# Mutating a minibinder against a neurofascin Ig-like domain

The target was an Ig-like C2-type domain of human neurofascin, a cell adhesion protein of the nervous system. The site covered a face of its β-sheet and the adjoining loops, where exposed phenylalanines lay among polar and basic side chains.

Target sequence: PTITKQSAKDHIVDPRDNILIECEAKGNPAPSFHWTRNSRFFNIAKDPRVSMRRRSGTLVIDFRSGGRPEEYEGEYQCFARNKFGTALSNRIRLQVS

Starting binder, 94 residues: GYSEIYYIPEKAKDIKAVRVTSLITGEVHEFPISETKPSDPPVPLGNGLSVSVVPRPDDDDDDEDNAQHFVFIDADDEDDLENVKIEVIYVDDD

The predicted pose of the binder on its target:
């Protein structure tokens, strides 16, 4: 697979907004997407604030039900994988302005 | 499927191989660090468990000897993700 779009390496976000961390990739078969945060598996299924866009690695972190964006600061990396291999994004440092 | 990712902080120059064992089947695969590539397909270890070692170059250093690695574990059953053993085999390990 090939990464086709990703957030900047220094990704600074407004604390009043939902957080968007971009990762798009193409491949055949279509790749699956996985994330690390601070070099550890980021299990989005266990965090109700975090979702991933359909057919994409792009994360949306939604604070409408509470929480603080500062909790998600850290270094993120996206992995786009299929049976033929893995493509990695840059290391994306998320900071709340 | 279900996935888990483990980080191997040691640099490529210090590692000969990463050995992964399924605690479910007893299958073992050893990944020589000098031969690992992002294009390597996952290696099946039986019972729907598979593993790959993925290099991550150091952003601050273009030397591949300083690259670090991730181990990707994929499983059909979420409970099987914890049933792996990961061993780092060091260069000049006496």
């Amino acid at each position: 697979p090939t990464i086709t779009k990703q957030s900047a390496k220094d990704h600074i976000v407004d604390p009043r907004d939902n957080i968007l961390i971009e990762c798009e990739a193409k491949g055949n078969p279509a790749p699956s997407f996985h994330w690390t945060r601070n070099s550890r598996f980021f299990n989005i299924a266990k965090d109700p604030r975090v979702s991933m866009r359909r057919r994409s690695g792009t994360l949306v972190i939604d604070f409408r039900s509470g929480g603080r964006p500062e909790e998600y600061e850290g270094e993120y990396q996206c992995f786009a994988r299929n049976k033929f291999g893995t493509a990695l994004s840059n290391r994306i440092r998320l900071q709340v302005s | 499927g279900y996935s888990e990712i483990y980080y191997i902080p040691e640099k490529a120059k210090d590692i000969k191989a990463v050995r992964v064992t399924s605690l479910i089947t007893g299958e073992v695969h050893e990944f020589p660090i000098s031969e690992t590539k992002p294009s390597d397909p996952p290696v099946p270890l039986g019972n729907g468990l598979s593993v790959s070692v993925v290099p991550r170059p150091d952003d601050d250093d273009d030397d591949e000897d300083n690259a670090q690695h991730f181990v990707f574990i994929d499983a059909d059953d979420e409970d099987d993700l914890e049933n792996v053993k990961i061993e780092v085999i060091y260069v000049d390990d006496d």

All structures and binding outcomes here were computed, and none was measured.

In the starting model, binder strand 1 lay against target T36, S39 and F41. On strands 5 and 6, binder F70 and F72 covered target F79, binder S52 and D74 engaged target R81, and binder R56 reached target S39, Q77, L88 and R91. Each step was compared with the current lead, the best design up to that point.

## Outlying positions and strand 1

Step 1 introduced E27K and H69N. Relative to the starting design, predicted affinity was essentially unchanged. Neither position, on binder strands 3 and 6 respectively, held a steady contact with the target before or after, and the mutations were not kept.

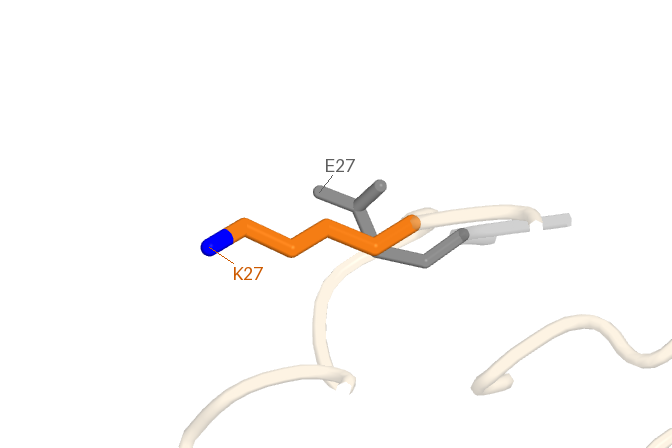
Binder mutation E27K, with the old side chain gray and the new one orange; target residues, blue in these close-ups, were too distant to draw here. In every panel, a dashed line is a polar contact in that particular model; the text goes by what most predictions agree on, which may be fewer bonds.

Step 2, the E4V variant, had higher predicted affinity and became the current lead. Both glutamate and valine at this strand 1 position rested against target F41. A nonpolar side chain probably suited the aromatic ring better than a carboxylate did, and valine also favors β-strands.

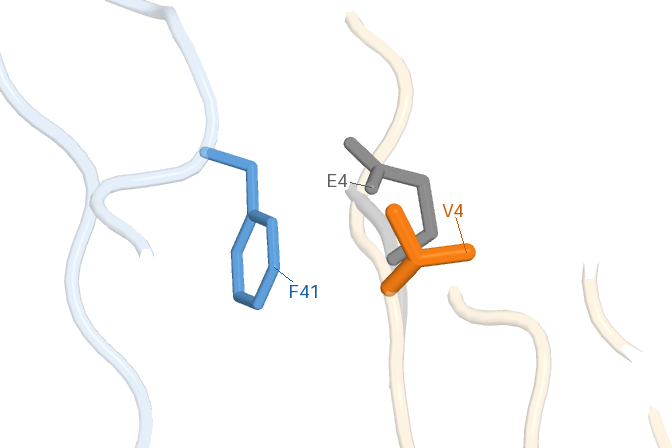
Binder mutation E4V beside target F41.

When the binder took on V4F in step 3, the result was little change in predicted binding. Phenylalanine met target F41 as valine had, and binder I5 gained a contact with target F79. Nonpolar character seemed to matter more than size at position 4, and V4 stayed.

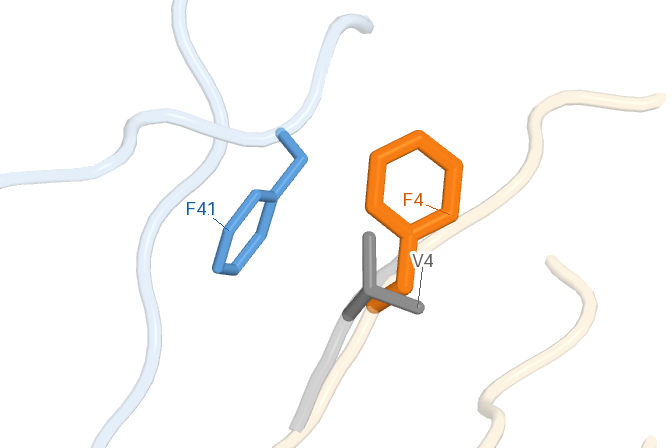
Binder mutation V4F beside target F41.

## The loop along target K83 to T86 and the central sheet

Step 4 introduced P38Y, which lowered predicted affinity and was not kept. This binder loop residue retained its backbone hydrogen bond to the backbone of target T86, and the tyrosine also leaned on target L88. Binder R56 gained a salt bridge to target E75 but lost its packing against Q77 and L88. The ring may have displaced the arginine from a more useful position.

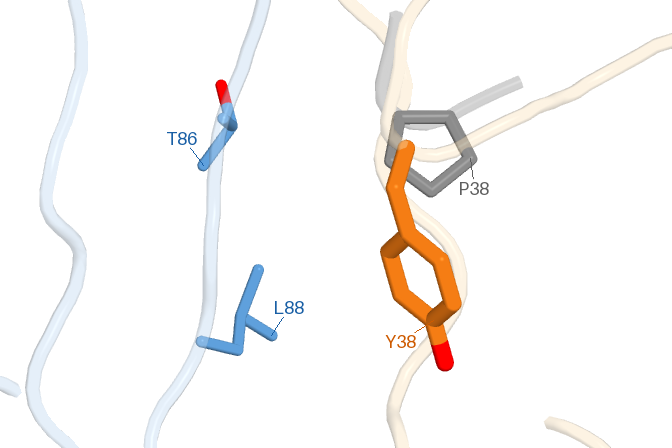
Binder mutation P38Y with target T86 and L88.

Step 5, the variant with P41Y, V54Y and F72L, had far lower predicted affinity than the current lead and was discarded. Binder P41 had grazed target K83, V54 had rested on target T86, and F72 had lain against target H34, F79 and R81. The variant could not be placed reliably. Losing the ring at 72 or crowding at 54 could have been responsible, but neither was tested alone.

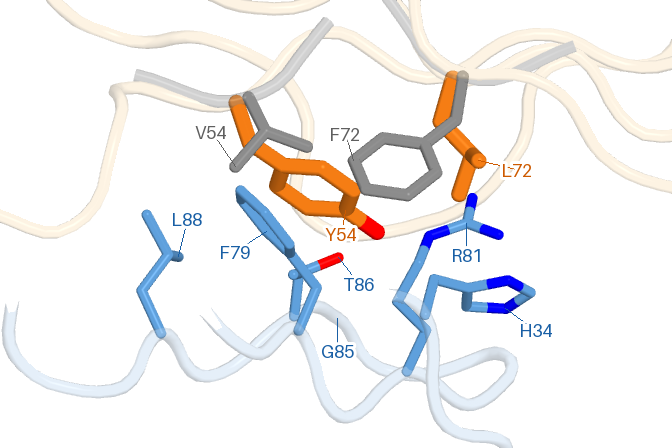
Binder mutations V54Y and F72L, laid onto the earlier design's pose, with target H34, F79, R81, T86 and L88.

With P42W and D58L in step 6, the result was a large loss of predicted binding. In the current lead, which was retained, binder P42 sat against target K83 and D58 brushed target R91. No dependable binding mode emerged for the variant. The proline may have shaped its loop, and the aspartate may have suited the nearby positive charge.

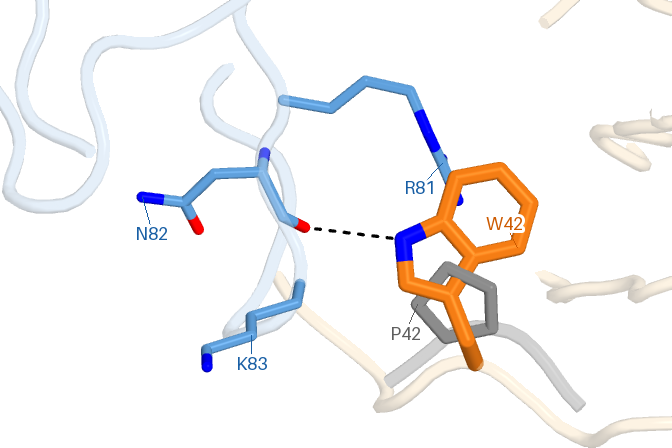
Binder mutation P42W with target R81, N82 and K83.

Step 7 paired Y7V with P41L. Predicted affinity fell sharply, and both were dropped. Binder Y7 had lain against target S39, while P41 had only skimmed target K83. Valine might have been too short to replace the tyrosine, or leucine might have loosened the loop, but the modelled complex was too uncertain to tell.

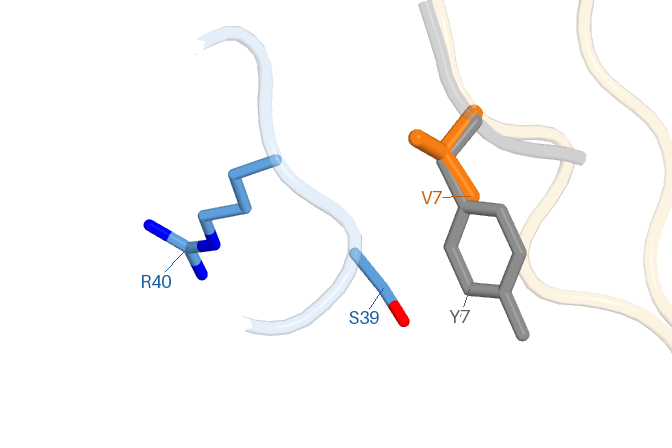
Binder mutation Y7V with target S39 and R40.

Step 8, the variant with D40K and R56M, had far lower predicted affinity and was set aside. Binder D40 had just reached target G85, whereas R56 had hydrogen-bonded to target S39 and lain against Q77, L88 and R91. The variant had no clear placement. Methionine could not replace that hydrogen bond, and lysine added positive charge near a basic site, so either could have contributed.

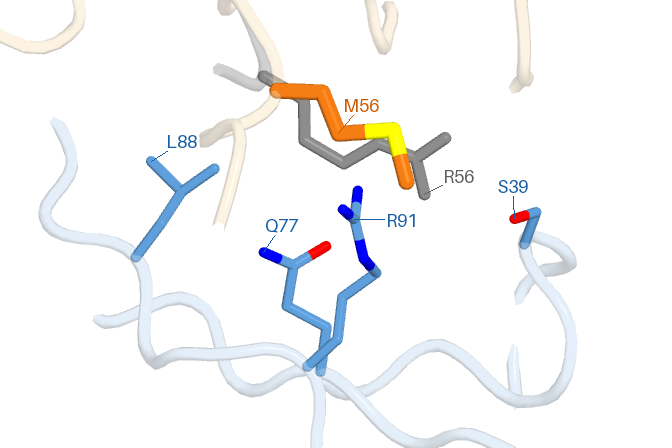
Binder mutation R56M with target S39, Q77, L88 and R91.

When the binder took on P41D, S52Y and R56L in step 9, predicted binding dropped steeply, and the current lead stood. The mutations replaced the proline near target K83, the serine hydrogen-bonded to target R81 and the arginine hydrogen-bonded to target S39. Losing those polar contacts was a plausible cause, though there was no reliable complex to inspect.

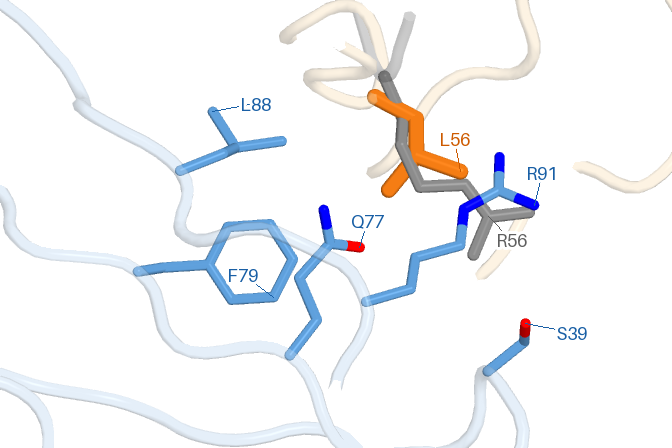
Binder mutation R56L, laid onto the earlier design's pose, with target S39, Q77, F79, L88 and R91.

Step 10 introduced P38N and D94N. Predicted affinity rose, and both entered the current lead. Binder N38 kept the backbone hydrogen bond to target T86, and the C-terminal residue 94 had no lasting contact in either form. The contacts did not explain the gain or show which mutation supplied it.

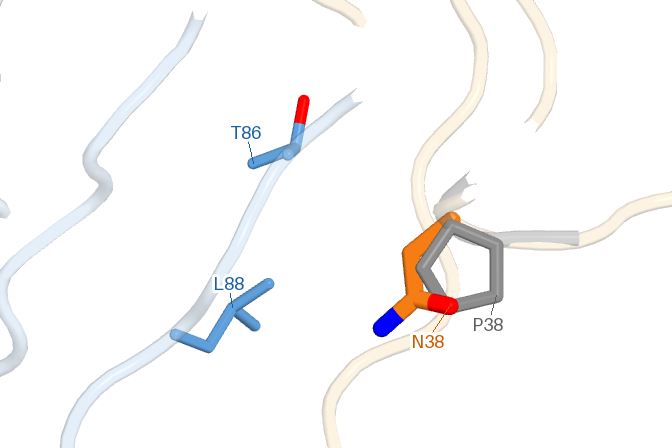
Binder mutation P38N with target T86 and L88.

## Around target H34, F84 and G85

Step 11, the variant with S3W, S39V and P57W, had far lower predicted affinity and was not carried forward. The original contacts were all light: binder S3 with target H34, F41 and R81, binder S39 with target F84 and G85, and binder P57 with target R91. The variant could not be positioned with confidence, perhaps because these margins lacked room for larger side chains.

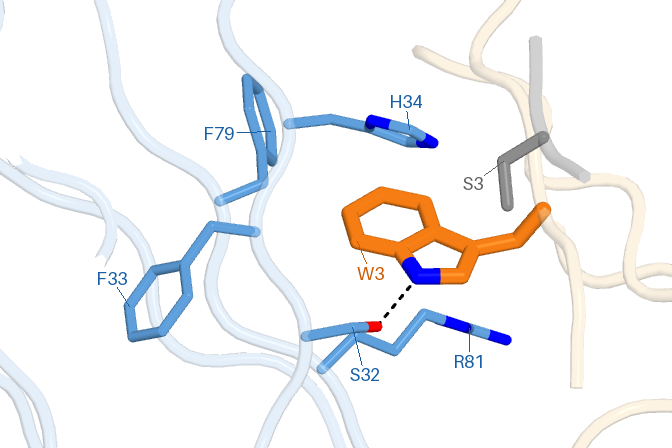
Binder mutation S3W with target S32, F33, H34, F79 and R81.

With D40Q alone in step 12, the result was a loss of predicted binding, so the current lead kept D40. This loop position traded a glancing contact with target G85 for one with F84, which explained little. Losing a negative charge near a basic site may have mattered.

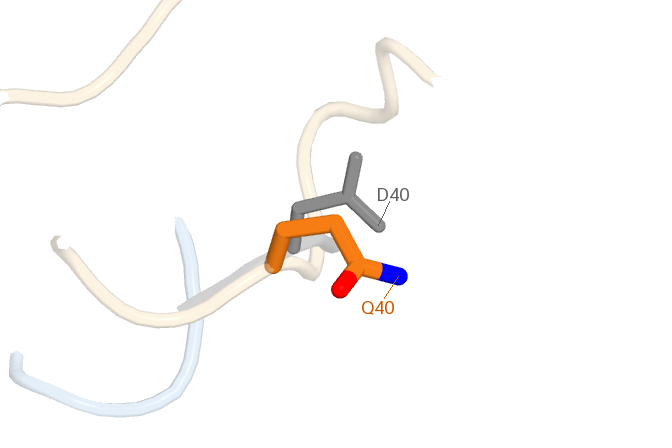
Binder mutation D40Q, with no target residue near enough to draw.

Step 13 combined S39D, D40Q and Q68D. Predicted affinity was raised, and this became the current lead. Binder D39 and Q40 brushed target F84 and G85, D68 on strand 6 came just within reach of target R91, and binder R56 gained a hydrogen bond to target Q77. Since D40Q alone had been unfavorable, one or both new aspartates probably compensated, perhaps by complementing the site's positive charge.

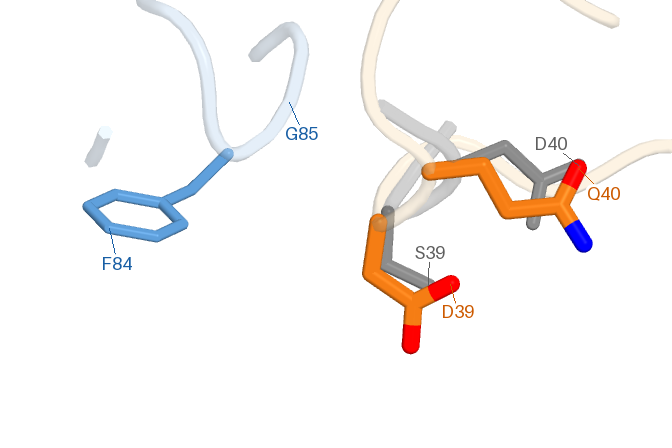
Binder mutations S39D and D40Q with target F84 and G85.

## Strands 1 and 5 and the surrounding loops

Step 14, the variant with I5L and Y7D, had far lower predicted affinity and was dropped. Binder residue 5 kept target F41 but exchanged T36 for F79. Binder residue 7 left target S39, forming a salt bridge with R40 and a hydrogen bond to the F41 backbone. Meanwhile, binder F70 lost target S39, and binder R56 shifted its packing from target R91 to S39. The new polar bonds apparently could not make up for the disturbed packing.

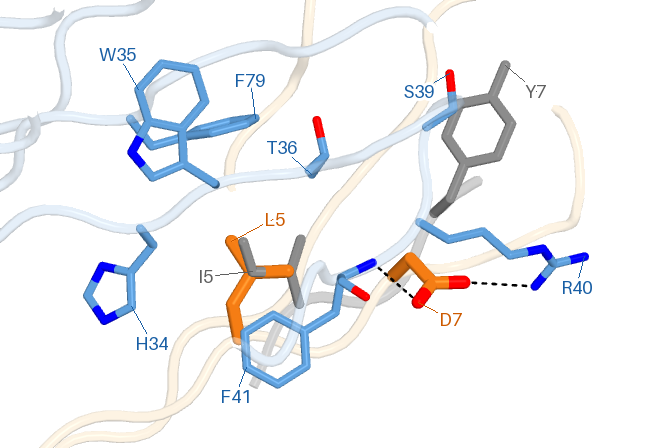
Binder mutations I5L and Y7D with target T36, S39, R40, F41 and F79.

When the binder took on S3F in step 15, predicted binding weakened, and S3 was retained. In the current lead, this serine hydrogen-bonded to target H34. Phenylalanine instead pressed against H34 and F41, which suggested that a small polar group was worth more here than added nonpolar surface.

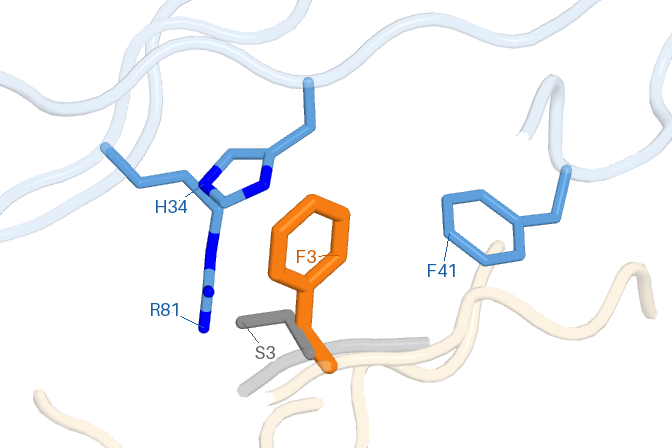
Binder mutation S3F with target H34, F41 and R81.

Step 16 introduced D39F and R56T. Predicted affinity was greatly lowered, and neither was kept. Binder D39 had skimmed target F84 and G85, while R56 had hydrogen-bonded to target S39 and Q77 and lain against L88 and R91. The variant gave no trustworthy complex. Threonine was probably too short to span those partners, although the lost aspartate could also have counted.

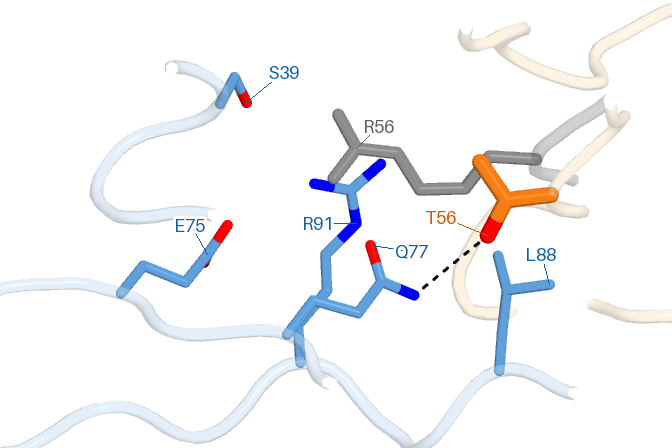
Binder mutation R56T with target S39, E75, Q77, L88 and R91.

Step 17, the variant with T36V and E64P, had higher predicted affinity and became the current lead. Neither binder loop position touched the target consistently before or after, so the contacts offered no explanation. An indirect effect, such as proline stiffening its loop, was possible.

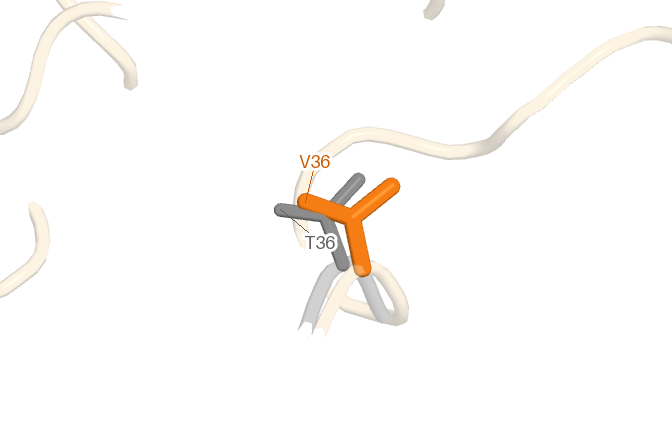
Binder mutation T36V, with no target residue near enough to draw.

## The interface as a whole

The best design came from step 17 and carried E4V, T36V, P38N, S39D, D40Q, E64P, Q68D and D94N. Its predicted binding was far better than that of the start, and its interface was modelled with confidence.

Final binder: GYSVIYYIPEKAKDIKAVRVTSLITGEVHEFPISEVKNDQPPVPLGNGLSVSVVPRPDDDDDDPDNADHFVFIDADDEDDLENVKIEVIYVDDN

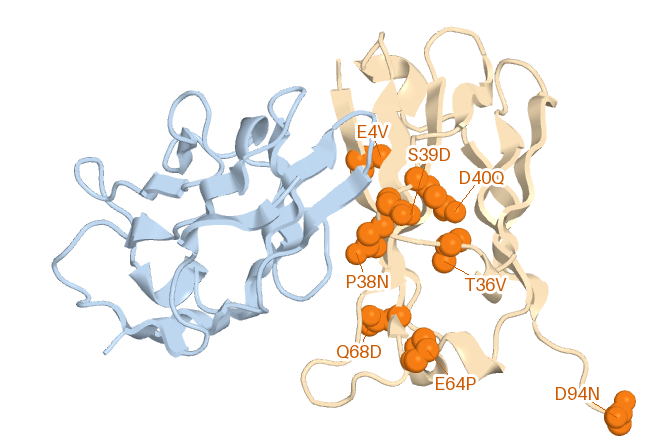
The final complex, with the target pale blue, the binder pale orange and the side chains that differ from the start as orange spheres.

The predictions favored a binder sheet that covered the target's exposed rings. Binder V4 and I5 met target F41, with valine or phenylalanine serving about equally at position 4, while aromatic F70 and F72 covered target F79 and Y7 lay on target S39. Polar contacts surrounded this patch: binder S3 to target H34, binder S52 and D74 to target R81, and binder R56 to target S39 and Q77. In the loop, binder N38 paired its backbone with target T86, and P42 rested on target K83. Several of these roles were inferred from the model without an isolated test.

The predictions also favored a combination that added aspartates at the rim, at binder positions 39 and 68. They disfavored bulky aromatics at 3 and 38, and removing the charge at 40 on its own. Every variant that replaced binder Y7, P41 or R56 fared far worse, though always alongside other mutations. The safest reading was to keep those residues, including R56 despite its closeness to the like-charged target R91, and to avoid trading established packing for a new salt bridge.